Side-chain replacements in a minibinder against 4-oxalocrotonate tautomerase

The starting design was an 82-residue minibinder that laid one strand and one helix against the bacterial enzyme 4-oxalocrotonate tautomerase. All structures and binding outcomes here came from computational prediction, and none was measured.

Target: MPFIRITLDKGRSTDKKRAVADAVTDAIVNTLGGERDWVTIVFEDIEREDWSIGGRLQVDRKGPLKPGEHG

Starting binder: GFYESDNLRLDVNVERDKEGNITKADVTVEIKEKDGSDVIPVEIEDKDKVKDLTEVERIVVAVVEVLFGTDAKNAVKAAFAQ

In silico complex, binder last:
Amino acid sequence: MPFIRITLDKGRSTDKKRAVADAVTDAIVNTLGGERDWVTIVFEDIEREDWSIGGRLQVDRKGPLKPGEHG
Amino acid sequence: GFYESDNLRLDVNVERDKEGNITKADVTVEIKEKDGSDVIPVEIEDKDKVKDLTEVERIVVAVVEVLFGTDAKNAVKAAFAQ
């Protein structure tokens, strides 16, 4: 049973997450067969100041999230 | 392994069973934008065997297409072809 964890900066809409979950589930079922209910996807939303890559916080890479902007 | 260009970095690490099937993949996608870069870690575990990177690629392509659109999707597909 596939398990997928996707780590995101906090602030993406539920509609975007729904679209990701649907597209990923379709990609798996169309390739490997099986039931959609066997696919588990977890979104891990993290504040930009709460994670680091290479010693740099995401807030330092991207700045604070801007209101209503992204897509 | 990894792939890097001016607008994309892709890191792919996989675990395989003794028959060569992928059982776990850790993929980190970095998409560079004018507002900074987005980094999306994707961890994939599958108890059912897969033959190669095709499942991993399809999952990552789906994520990237929804979040970043067709140009980013095409860049990721090209990176997997390396």

Binder residues P41, E43 and E45 paired backbone to backbone with target T7, R5 and F3, respectively. Alongside them, the binder helix set I59, A62, V66 and L67 against a nonpolar target surface including V20, A23, V24 and I28. Each mutant was built on and compared with the reference, the best design up to that point.

1. With V39->P + V42->I, predicted binding was improved. The loop proline kept the contact with target I53 and added W51, while strand position 42 still only grazed target I4, R5 and I6. Proline may have stiffened the loop, but neither replacement was tested alone. Both were carried forward.

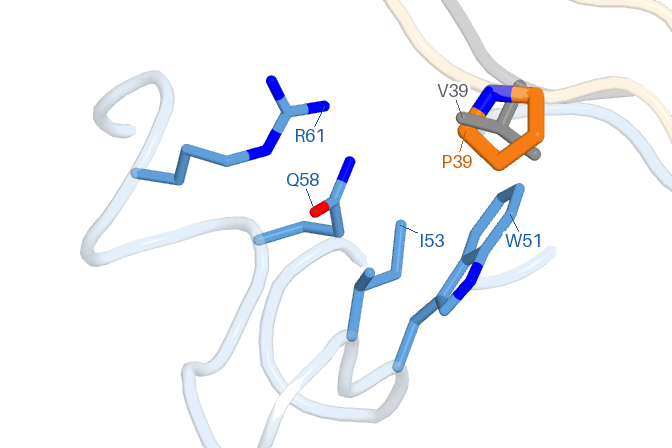
V39->P near target W51 and I53, with the old side chain gray, the new one orange and target residues blue. In every panel, a dashed line is a polar contact in that particular model; a bond that most other predictions lack is treated as absent in the text.

2. K47->R left predicted binding unchanged. This strand lysine had no consistent partner, and arginine merely brushed target M1. Like every mutant that brought no gain, it was set aside.

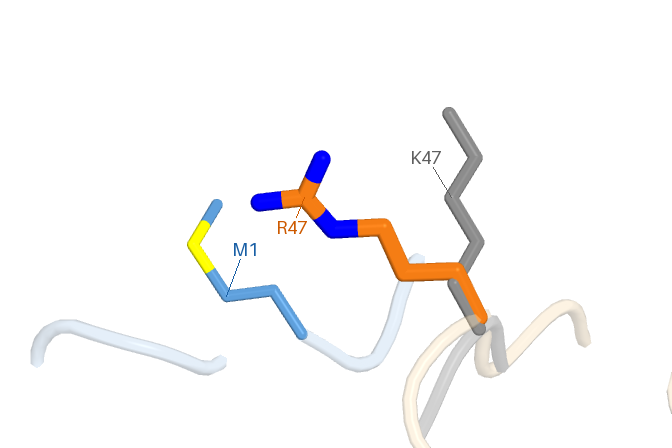
K47->R beside target M1.

3. P41->Q was predicted to be tolerated. This loop position lost its packing against target T7 and W51 but kept its backbone hydrogen bond to T7. New polar contacts, including a salt bridge from binder D38 to target R12, may have compensated.

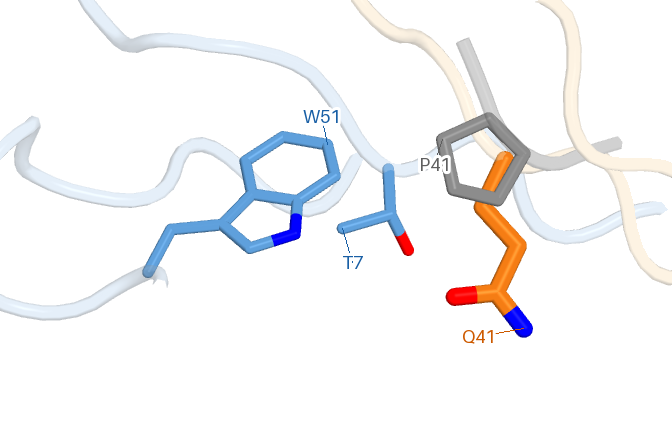
P41->Q with target T7 and W51.

4. After D46->E + D48->E, the modelled interaction was about as strong as before. On the strand, position 46 loosened its hold on target P2, while E48 reached the target's M1 backbone and L32. Lengthening the acids apparently just traded contacts.

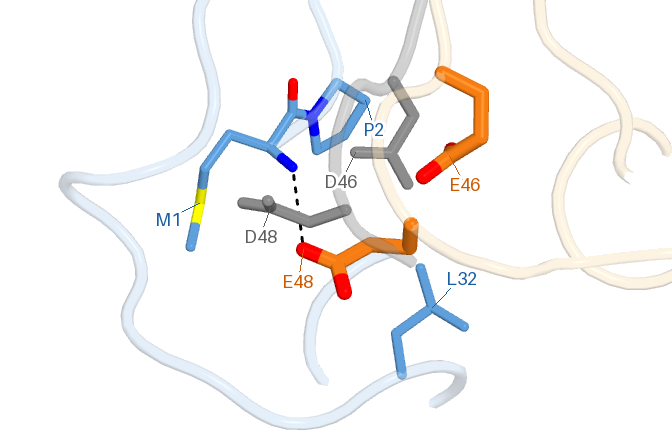
D46->E + D48->E near target M1, P2 and L32.

5. D38->W + P41->W made no appreciable difference to predicted binding. In the loop, W38 exchanged a salt bridge with target K62 for packing on K62 and H70. W41 held target T7 but lost W51, so the larger rings had costs as well as gains.

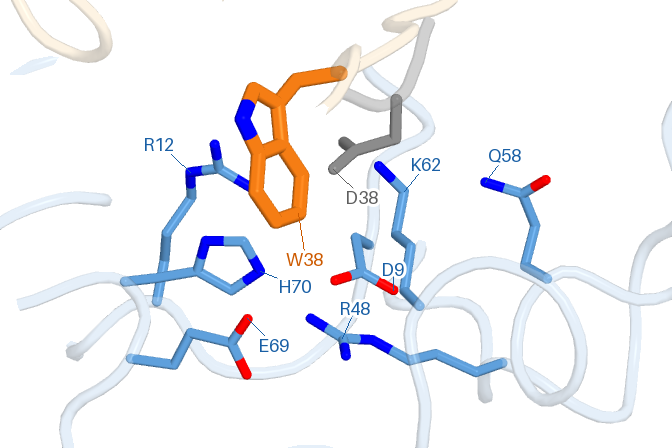
D38->W among target D9, K62 and H70.

6. E43->Q + V63->R was predicted to weaken binding severely, and no reliable pose emerged. Strand residue E43 had formed a salt bridge with target R5, which neutral glutamine cannot do. Helix residue V63 had lain near target I6, V20 and V24, probably a poor environment for a charge. Either replacement could have been responsible.

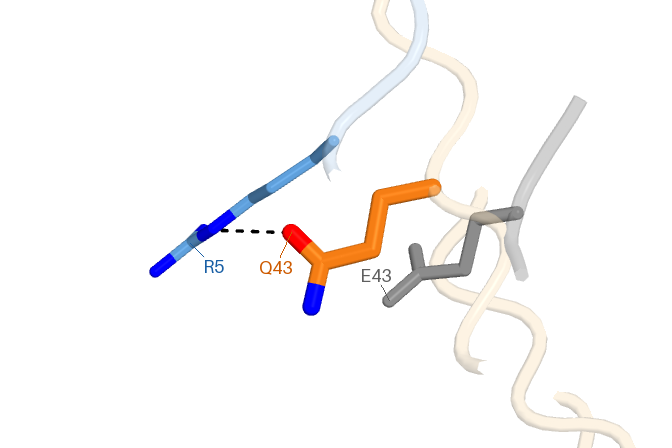
E43->Q beside target R5.

7. For S37->D + D38->L, predicted binding stayed level. Loop residue D37 gained a salt bridge to target R12 but sat near the like-charged D9. L38 gave up the bridge to target K62 and packed on D9, W51, Q58 and K62. The repulsion seems simply to have moved along the loop.

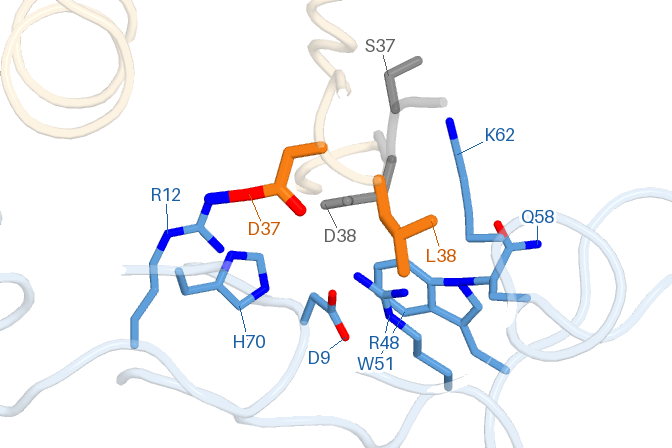
S37->D + D38->L near target D9, R12, W51 and K62.

8. D46->I was predicted to boost binding and joined the reference. Aspartate had rested on target P2, whereas isoleucine packed on I4, and the pose shifted. The strand pairing slid by two residues, so binder E43, E45 and K47 now faced target T7, R5 and F3. A nonpolar, beta-branched residue plausibly suited this strand better than an acid, though the gain may reflect the whole rearrangement.

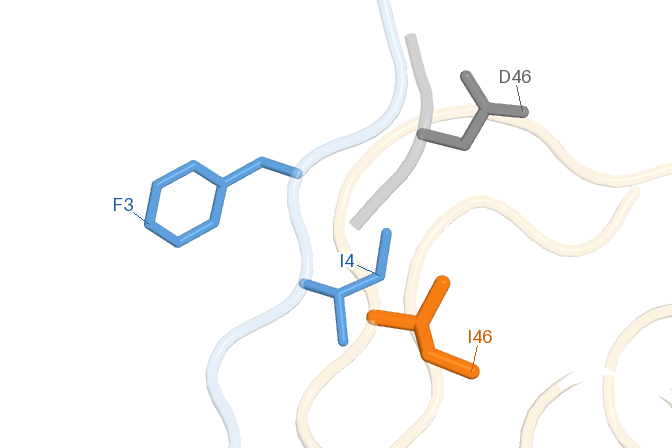
D46->I near target F3 and I4, with the old binder laid onto the new pose.

9. With I44->Q + I59->K, the modelled interaction got much weaker, and the binder could not be placed with confidence. Helix residue I59 had packed against target I28, while strand residue I44 had only skimmed I4 and R5. Burying lysine's charge is a likely cause, but the glutamine may also have contributed.

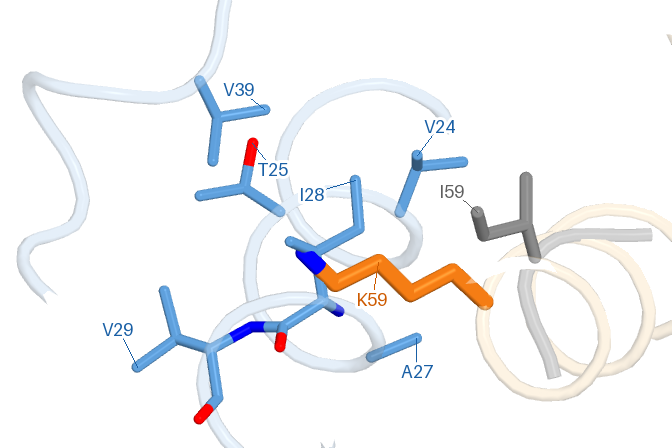
I59->K near target V24 and I28, with the mutant laid onto the earlier pose.

10. V66->K was predicted to be tolerated. Lysine retained this helix position's contacts with target A19 and V20 and added A23. Presumably its carbon chain could stand in for valine while the charged tip stayed in water.

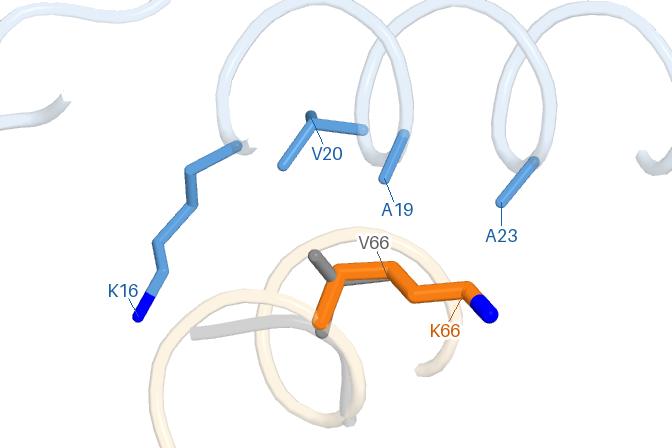
V66->K with target K16, A19, V20 and A23.

11. E43->D + K47->R did not shift predicted binding. Both strand positions kept their backbone bonds, to target T7 and F3 respectively. The shorter D43 lost its packing on T7, and R47 remained near the positive target R5, just as lysine had.

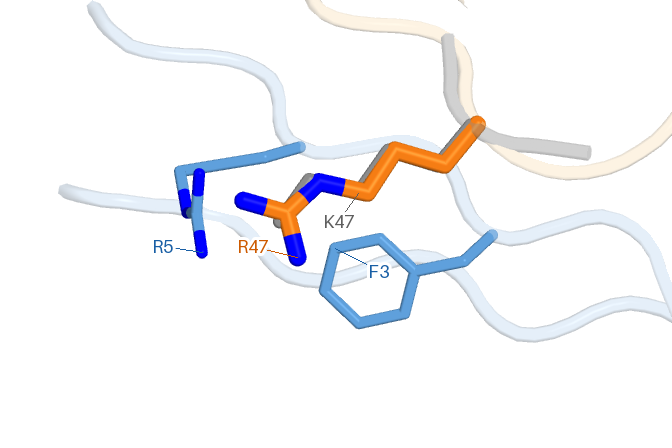
K47->R beside target F3 and R5.

12. Under R58->E, predicted binding was unchanged. This helix position lost its hydrogen bond to target T31 but still packed there, and binder E30 gained a salt bridge with target R61. The hydrogen bond therefore looked dispensable.

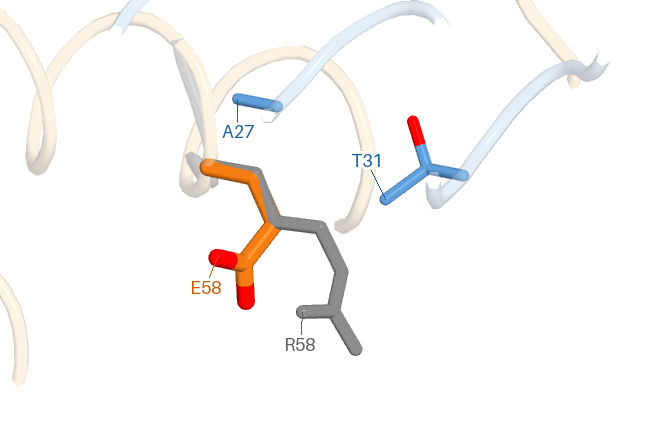
R58->E near target A27 and T31.

13. D48->T + A62->Y left the modelled interaction about the same. On the strand, T48 traded target M1 for L32 and kept P2. On the helix, Y62 covered target A23 and A27 instead of A23 and V24. Binder E55 and L67 each lost a contact, perhaps offsetting the new packing.

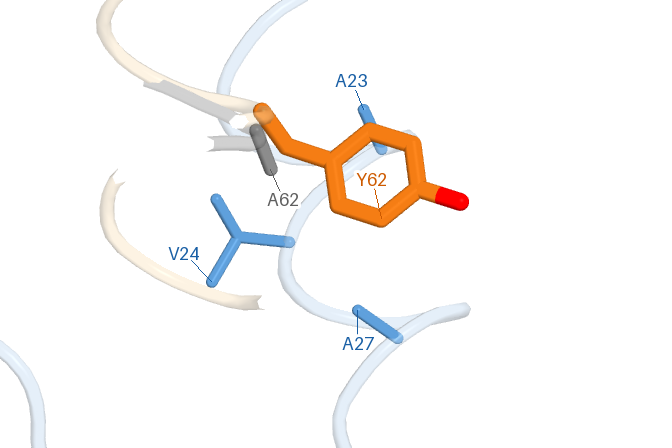
A62->Y with target A23, V24 and A27.

14. D48->A + V50->M was predicted to strengthen binding, and both replacements were kept. A48 let go of target M1 but stayed on P2. Loop residue M50 packed against target L32, which valine had hardly reached, and binder V63 settled onto target I6. Better nonpolar coverage may explain the gain, although the two effects were not separated.

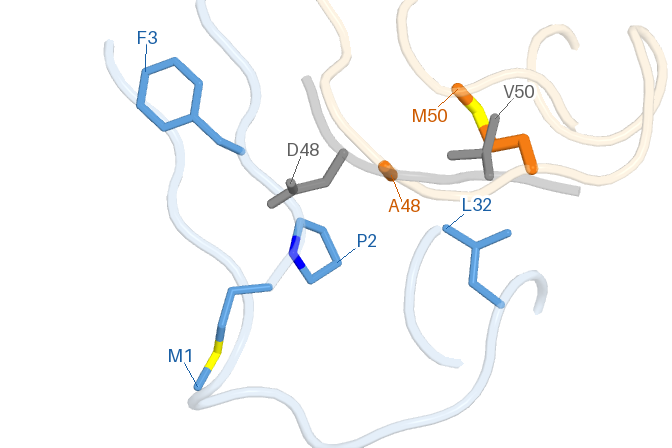
D48->A + V50->M near target M1, P2 and L32.

15. E45->D had no clear effect on predicted binding. The shorter acid lost its salt bridge and packing with target R5 but preserved the backbone bond, suggesting that strand pairing mattered more here than the charge pair.

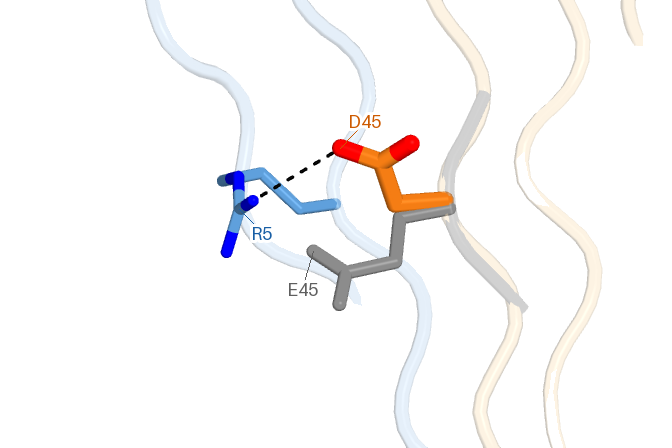
E45->D beside target R5.

16. With V63->I, the modelled interaction held steady. Isoleucine extended this helix position's packing from target I6 to V20 and V24 as well. The contacts do not explain why that brought no benefit.

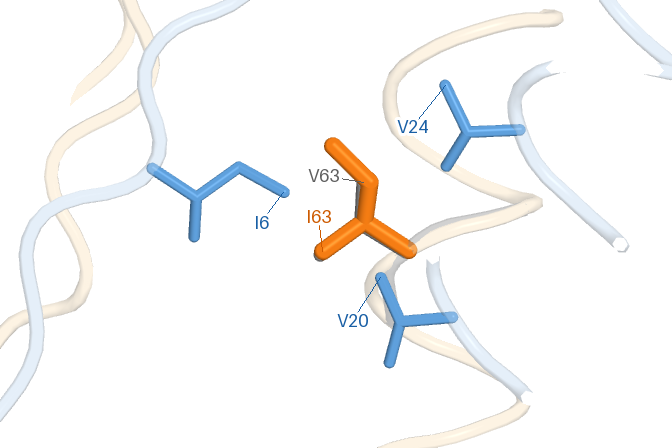
V63->I among target I6, V20 and V24.

17. R58->Y was predicted to be neutral. The ring kept the packing on target T31 and added A27, while binder V63 lost target I6. As with glutamate, contact with T31 seemed to be enough.

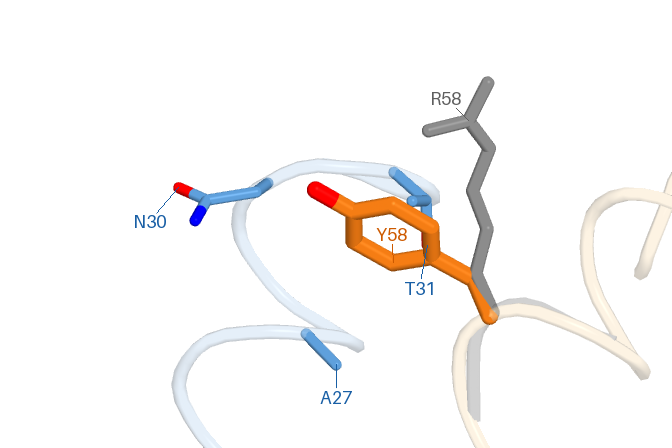
R58->Y near target A27, N30 and T31.

18. K47->W + V66->Q left predicted binding where it was. W47 stayed paired with target F3 and added packing on R5. Q66 kept target A19 and V20, adding A23 and a hydrogen bond with K16. Contacts lost by binder D38 and A62 may have cancelled these gains.

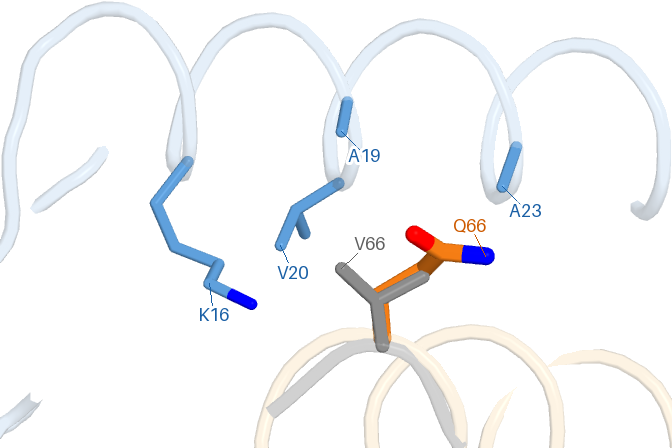
V66->Q with target K16, A19, V20 and A23.

The best design overall was mutant 14, carrying V39->P + V42->I + D46->I + D48->A + V50->M. Its predicted binding was greatly improved over the start.

Final binder: GFYESDNLRLDVNVERDKEGNITKADVTVEIKEKDGSDPIPIEIEIKAKMKDLTEVERIVVAVVEVLFGTDAKNAVKAAFAQ

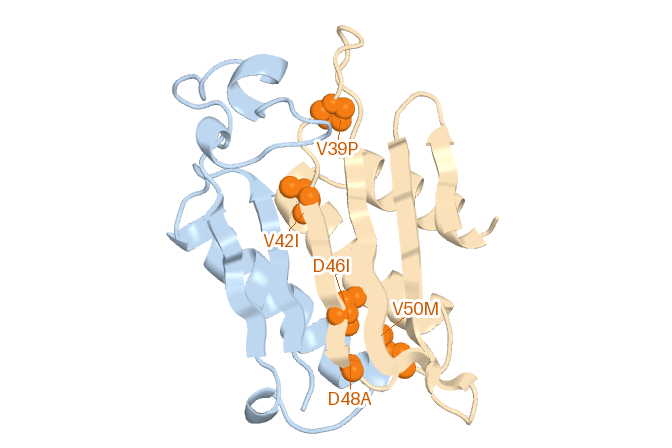
The final complex, with the target pale blue, the binder pale orange and side chains that differ from the start as orange spheres.

Against this target, the predictions favor a binder strand whose positions 43, 45 and 47 pair with target T7, R5 and F3. Side chains there could vary while the backbone bonds held. They also favor nonpolar residues in and around that strand: isoleucine at 46, the only gain isolated to one replacement, and the pairs P39 with I42 and A48 with M50, the latter covering target P2 and L32.

On the binder helix, the predictions favor aliphatic residues at 59 and 63, facing target I28 and I6. Binder positions 58 and 66 accepted charged or polar side chains, and 62 accepted a ring, but extra bulk there earned nothing. The main thing to avoid appears to be charge at 59 or 63, bearing in mind that both mutants with large predicted losses also carried a glutamine replacement in the strand.